A patch rich in methionine offers a binder plenty of flexible, nonpolar surface but few polar groups to fix its orientation. That is the problem at this site on a putative sterol carrier protein from Desulfitobacterium, where methionines project from helices beside a short strand. All structures and binding outcomes described here come from computation, and none has been measured.

Target sequence: MNSPKALMDDFIKKTEEKAELTSSINGVYQYDFSASDHGVWSVTFENGKAVYKEGEVQDPVVTIKAKFDTFVDFYQGKLNAMSAVMTGKIKIKGNMSAAMKMQQFL

Starting minibinder, 88 residues: MSPAEREEAREYMERLIREVEAVKPELPPEVRGRFERGKERFVRKARRAYRESAGKTLEEVKEEIFDALGELVDVIFEAWDELDAANQ

In silico complex, binder last:
Amino acid sequence: MNSPKALMDDFIKKTEEKAELTSSINGVYQYDFSASDHGVWSVTFENGKAVYKEGEVQDPVVTIKAKFDTFVDFYQGKLNAMSAVMTGKIKIKGNMSAAMKMQQFL
Amino acid sequence: MSPAEREEAREYMERLIREVEAVKPELPPEVRGRFERGKERFVRKARRAYRESAGKTLEEVKEEIFDALGELVDVIFEAWDELDAANQ
């Protein structure tokens, strides 16, 4: 995956494959890749579906901050979530439980 | 809880403990102490939630263990934020 858009397209597919999990989630999840110049992105979960956009959002339930390549490693299973969080490679601000629930898609 | 549900709660607790204990980073001294104390506190809370699970649902026990994990993560982020501020 060479871009946040490609990552987000793949993630939306995963949310469609796991409809029950997707239906249990509501809110806006912000993904801040700005430290590596990959922009700020968000995924909105509502009414059993997920859509993404580029751009900062007001009042997300949680913001996940990471360099894009680091997040791709995590997304692909090359970086353990607990290790990433505990070593500061992925930073989470806001609802921690909501952020950790996202791991269930992977 | 049924015996099967109690076994599921045990497996959940042990999986999360394993994941936390497997984290072996090189941490700055300022973060390391909080990480080790926070890890010990999490393990203690998770084991207590399982041990004292009589009269609770499986979901209640899993939620208690997960909440304890969230407390650990909060402590670690506070430690990193304080270190970053001190280095300004």

The binder's third helix does most of the initial covering, laying F66, L69, L72, V73, I76, F77 and W80 across a surface built around the target's M82, M86, M96 and M100. The first helix adds V20, V23 and P25, and the second adds F35. Each mutant is made from the running best and compared with it.

The mutant combining V23L, L69K and D84G underperforms the starting design in silico. Originally V23 touches the target's M82, S83 and M86, L69 lies against M82 and M100, and D84 forms a salt bridge with K91. The mutant cannot be placed reliably. A charge among methionines and a missing salt bridge are both plausible costs, but their effects cannot be separated.

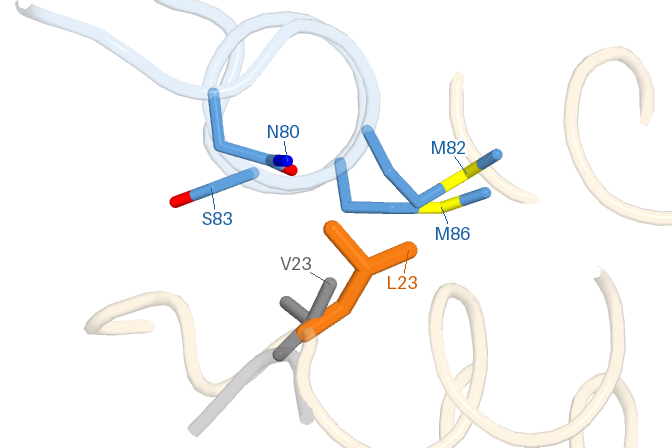
V23L, overlaid on the earlier pose, with the old side chain gray, the new one orange and target residues N80, M82, S83 and M86 blue. These views use one predicted model apiece and draw its polar contacts as dashes; only those that persist from model to model count as bonds in the text.

L27E is predicted to be harmless but no help, and is not kept. This loop leucine only grazes the target's M86, and the glutamate finds no lasting partner. Elsewhere, the binder's K39 gains contact with M86 as L72 loses it.

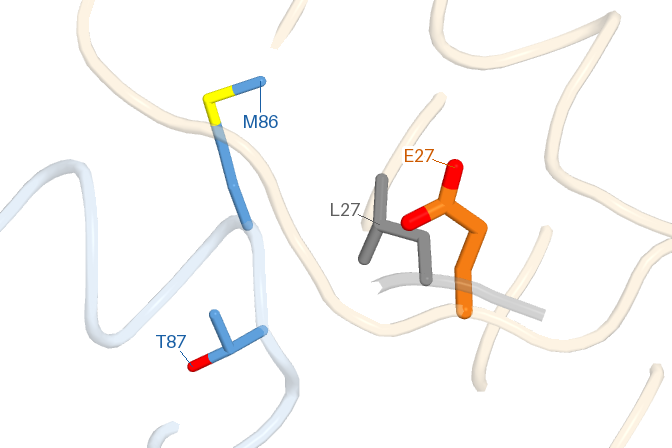
L27E with the target's M86 and T87.

Together, V20A and W80N give a predicted loss. V20 rests on the target's M82, while W80 covers T87 and G88 and hydrogen bonds to the backbone of M86. Both replacements remove nonpolar surface, so either could be responsible, and the resulting binding mode is uncertain.

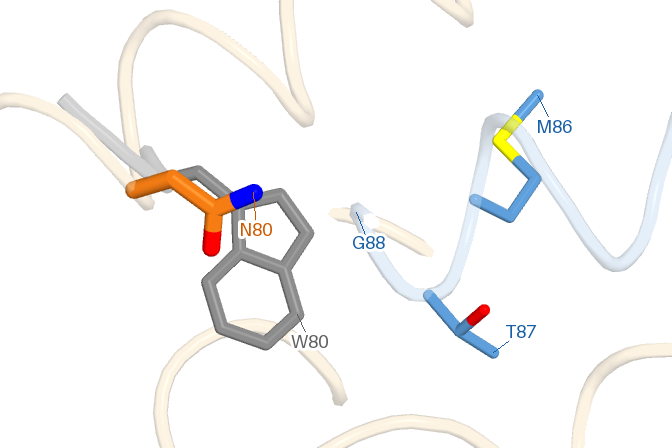
W80N with the target's M86, T87 and G88.

W80Q alone is predicted to weaken binding. Glutamine can donate a hydrogen bond, as tryptophan does to the target's M86, yet no dependable complex emerges. This suggests that a donor does not make up for the ring's packing over T87 and G88.

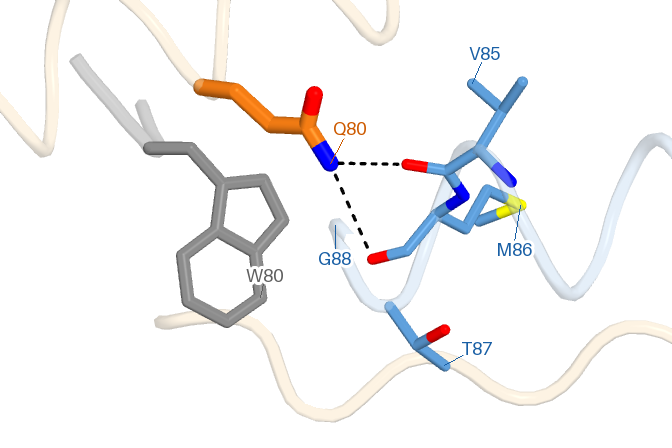
W80Q beside target residues V85 through G88.

Q88S brings a predicted gain and becomes the running best. Neither side chain at the binder's last position holds a contact with the target, and the binder's F35 leaves the target's M86. The contacts do not explain the improvement.

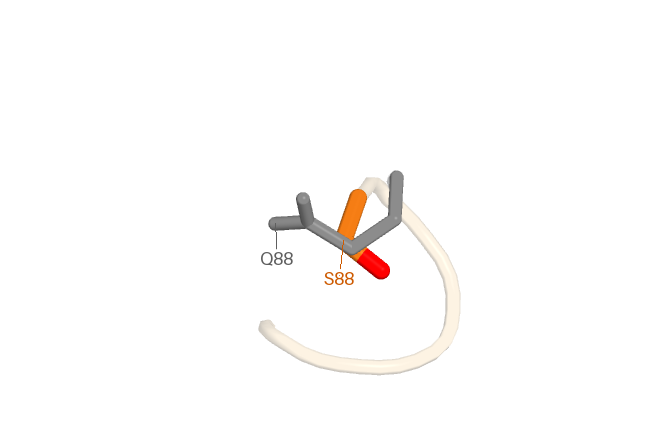
Q88S, with no target residue near enough to draw.

The mutant carrying L27F and F66Y is expected to be a weaker binder. In the running best, L27 meets the target's T87 and F66 meets M100. Both mutations add bulk, and tyrosine also brings a hydroxyl to a nonpolar contact, but without a trustworthy structure, crowding is only a possibility.

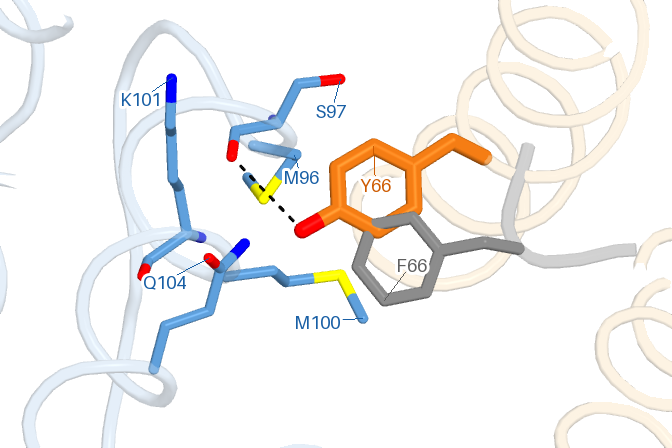
F66Y near the target's M96, S97, M100 and K101.

F77Y leaves predicted binding about level, so the running best keeps F77. Tyrosine preserves the ring's contacts with the target's V85, K91 and I92, loses M96, and adds hydrogen bonds to the backbone of I90 and I92. Those bonds may only repay the lost packing and the cost of taking a hydroxyl out of water.

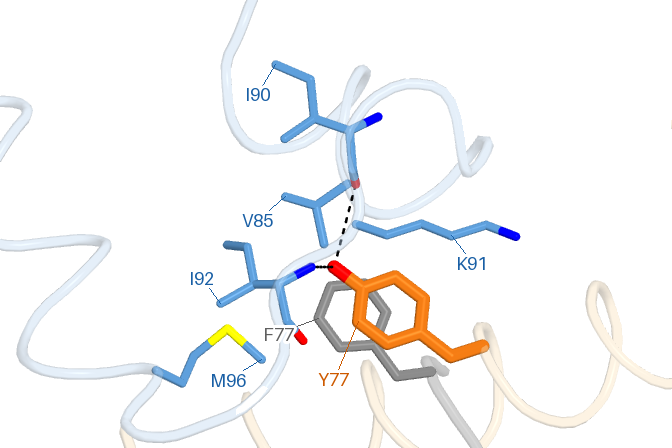
F77Y among the target's V85, I90, K91, I92 and M96.

L72I produces a large predicted loss. L72 sits against the target's M86, and the mutant has no well-defined placement. Isoleucine matches leucine in size and is similarly nonpolar, but it branches closer to the backbone, so shape or helix preference probably matters here.

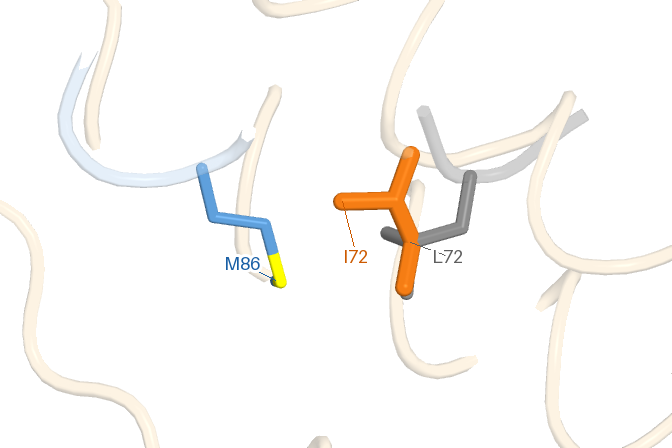
L72I with the target's M86.

L69Y is predicted to be harmful. Leucine spans the target's M82 and M100, while the contacts of tyrosine remain unresolved. A long, rigid ring with a polar tip may suit that space poorly, in keeping with the earlier loss for the mutant containing L69K.

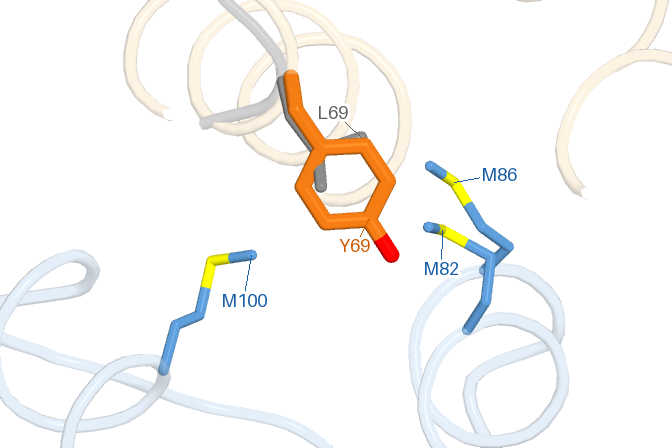
L69Y, overlaid on the earlier pose, with the target's M82, M86 and M100.

L72K underperforms by a wide margin in silico. It puts a charged amine where leucine met the target's M86, and no convincing arrangement of the two proteins results. Taken with L72I, it suggests that this position needs both nonpolar character and a particular shape.

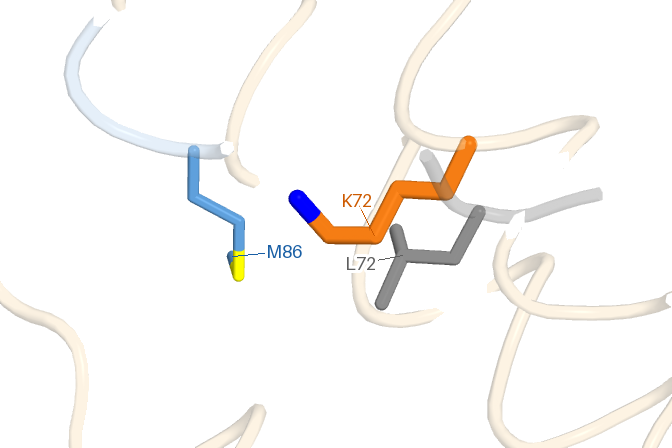
L72K with the target's M86.

With F77W, binding is predicted to weaken. Phenylalanine nestles among the target's V85, K91, I92 and M96, and where tryptophan would settle is unclear. Since tyrosine is tolerated, the wider double ring is the likely difficulty.

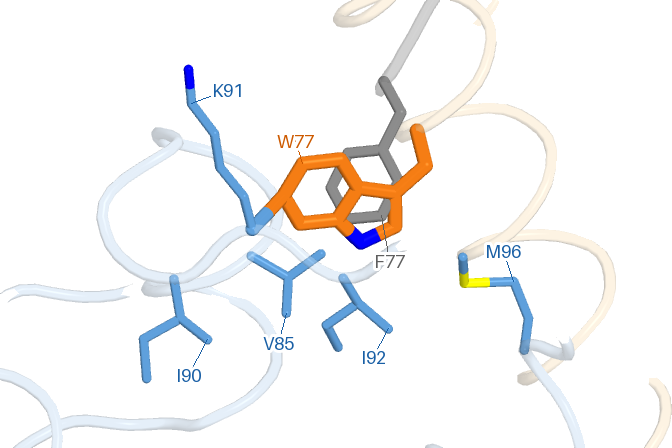
F77W among the target's V85, I90, K91, I92 and M96.

F66A with W80H yields a large predicted gain, and both are carried forward. A66 touches the target's M96 and S97, whereas F66 touched M100. H80 retains the hydrogen bond to the M86 backbone and the contact with T87, and also reaches G88. The binder shifts, bringing its Y12 and L16 onto M100 and its F35 back onto M86, while L69 leaves M100 and D84 gives up its salt bridge with K91. Smaller side chains may let the first helix approach the target, although neither mutation can be credited alone.

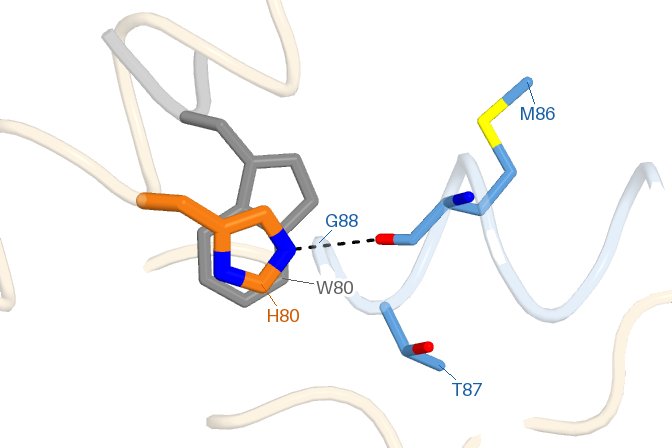
W80H with the target's M86, T87 and G88.

V20A on its own outperforms the running best in silico and replaces it. Alanine only brushes the target's M82, where valine made firm contact. Elsewhere, the binder's E26 gains a hydrogen bond to S83, L27 reaches M86, and L69 trades M96 for M100, while V23 loses M82 and F35 loses M86. The benefit may come from this resettling. The result also hints that W80N caused the earlier paired loss, though the surrounding sequence has since changed.

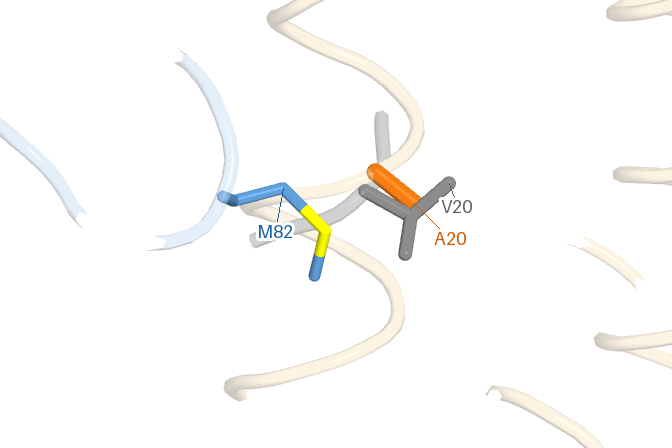
V20A with the target's M82.

Y12F and K39L together make little predicted difference and are left behind. Either ring at position 12 lies against the target's M100, suggesting that the hydroxyl is dispensable, and position 39 has no stable target contact before or after. The binder's V23 regains M82 as L69 loses M100.

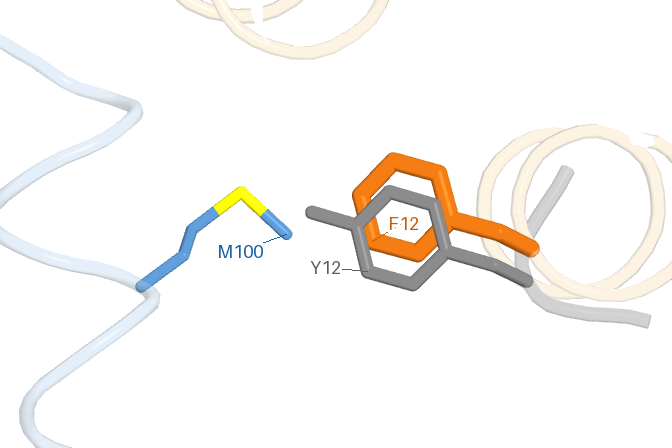
Y12F with the target's M100.

The combination of E40R, F77Y and H80L is predicted to strengthen binding and becomes the running best. Y77 keeps the packing against the target's V85, K91 and I92 and adds hydrogen bonds to the backbone of V85, I90 and I92. L80 still touches T87 but cannot make histidine's hydrogen bond to M86, and position 40 has no persistent target partner in either form. The binder's V23 picks up M82, and L27 releases M86. The tyrosine's bonds are an attractive explanation, but F77Y alone was neutral in an earlier design, so the gain belongs to the set.

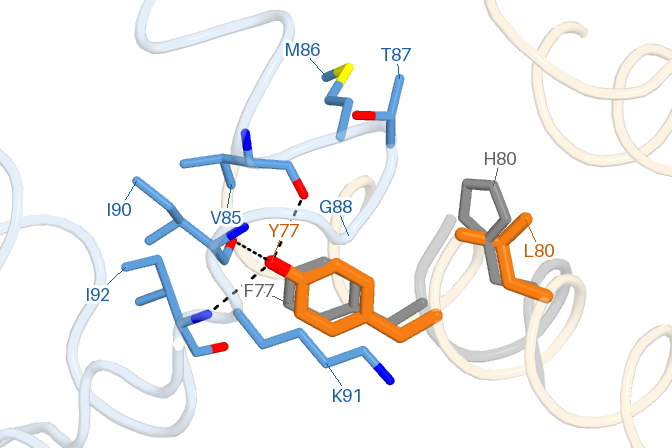
F77Y and H80L with target residues including V85, M86, T87, I90 and I92.

V73M is expected to make a much weaker binder. Methionine touches the same target residues as valine, namely V85, M86 and M96, while the binder's A66 gains M96 and L80 loses T87. These modest changes do not account for so large a loss, though the longer side chain may strain a close fit.

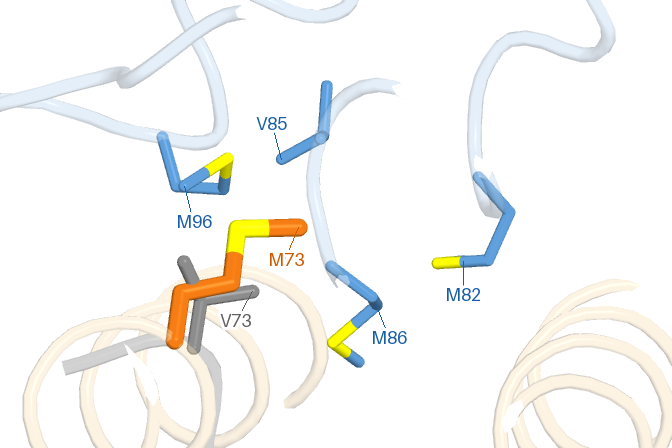
V73M among the target's M82, V85, M86 and M96.

The best design overall carries V20A, E40R, F66A, F77Y, W80L and Q88S. It far outperforms the starting design in silico, and its interface is modelled with confidence.

Final sequence: MSPAEREEAREYMERLIREAEAVKPELPPEVRGRFERGKRRFVRKARRAYRESAGKTLEEVKEEIADALGELVDVIYEALDELDAANS

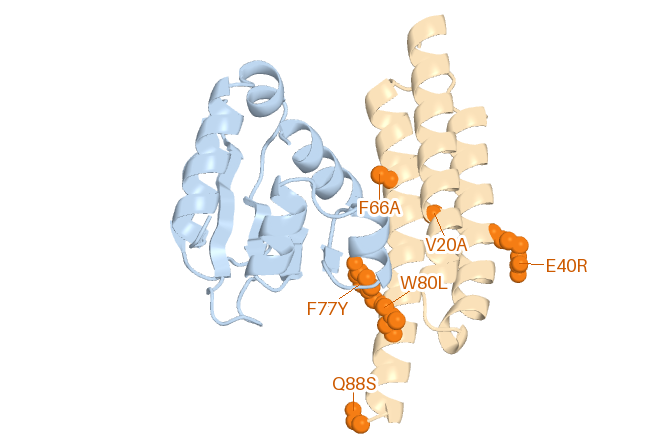
The final complex, with the target pale blue, the binder pale orange and side chains that differ from the start as orange spheres.

For this target, the predictions favor a helix with closely fitted aliphatic side chains at its center: binder L69 on the target's M82, L72 and I76 on M86, and a compact V73 among V85, M86 and M96. The first helix completes the cover, with Y12 and L16 on M100 and V23 on M82 and M86. Alanine is favored at binder position 20 and, as part of a paired change, at 66.

Around that center, the models favor a single aromatic ring at binder position 77, where tyrosine can bond to the target's backbone. Position 80 accepts histidine or leucine against T87 in the combinations tried, so its hydrogen bond appears optional. Polar contacts join binder E26 to S83, E59 to K101 and D81 to K91, although none is tested by mutation. The predictions argue against lysine or isoleucine at 72, methionine at 73, tyrosine at 69, tryptophan at 77 and amide side chains at 80. Even on this nonpolar surface, they reward fit more than added bulk.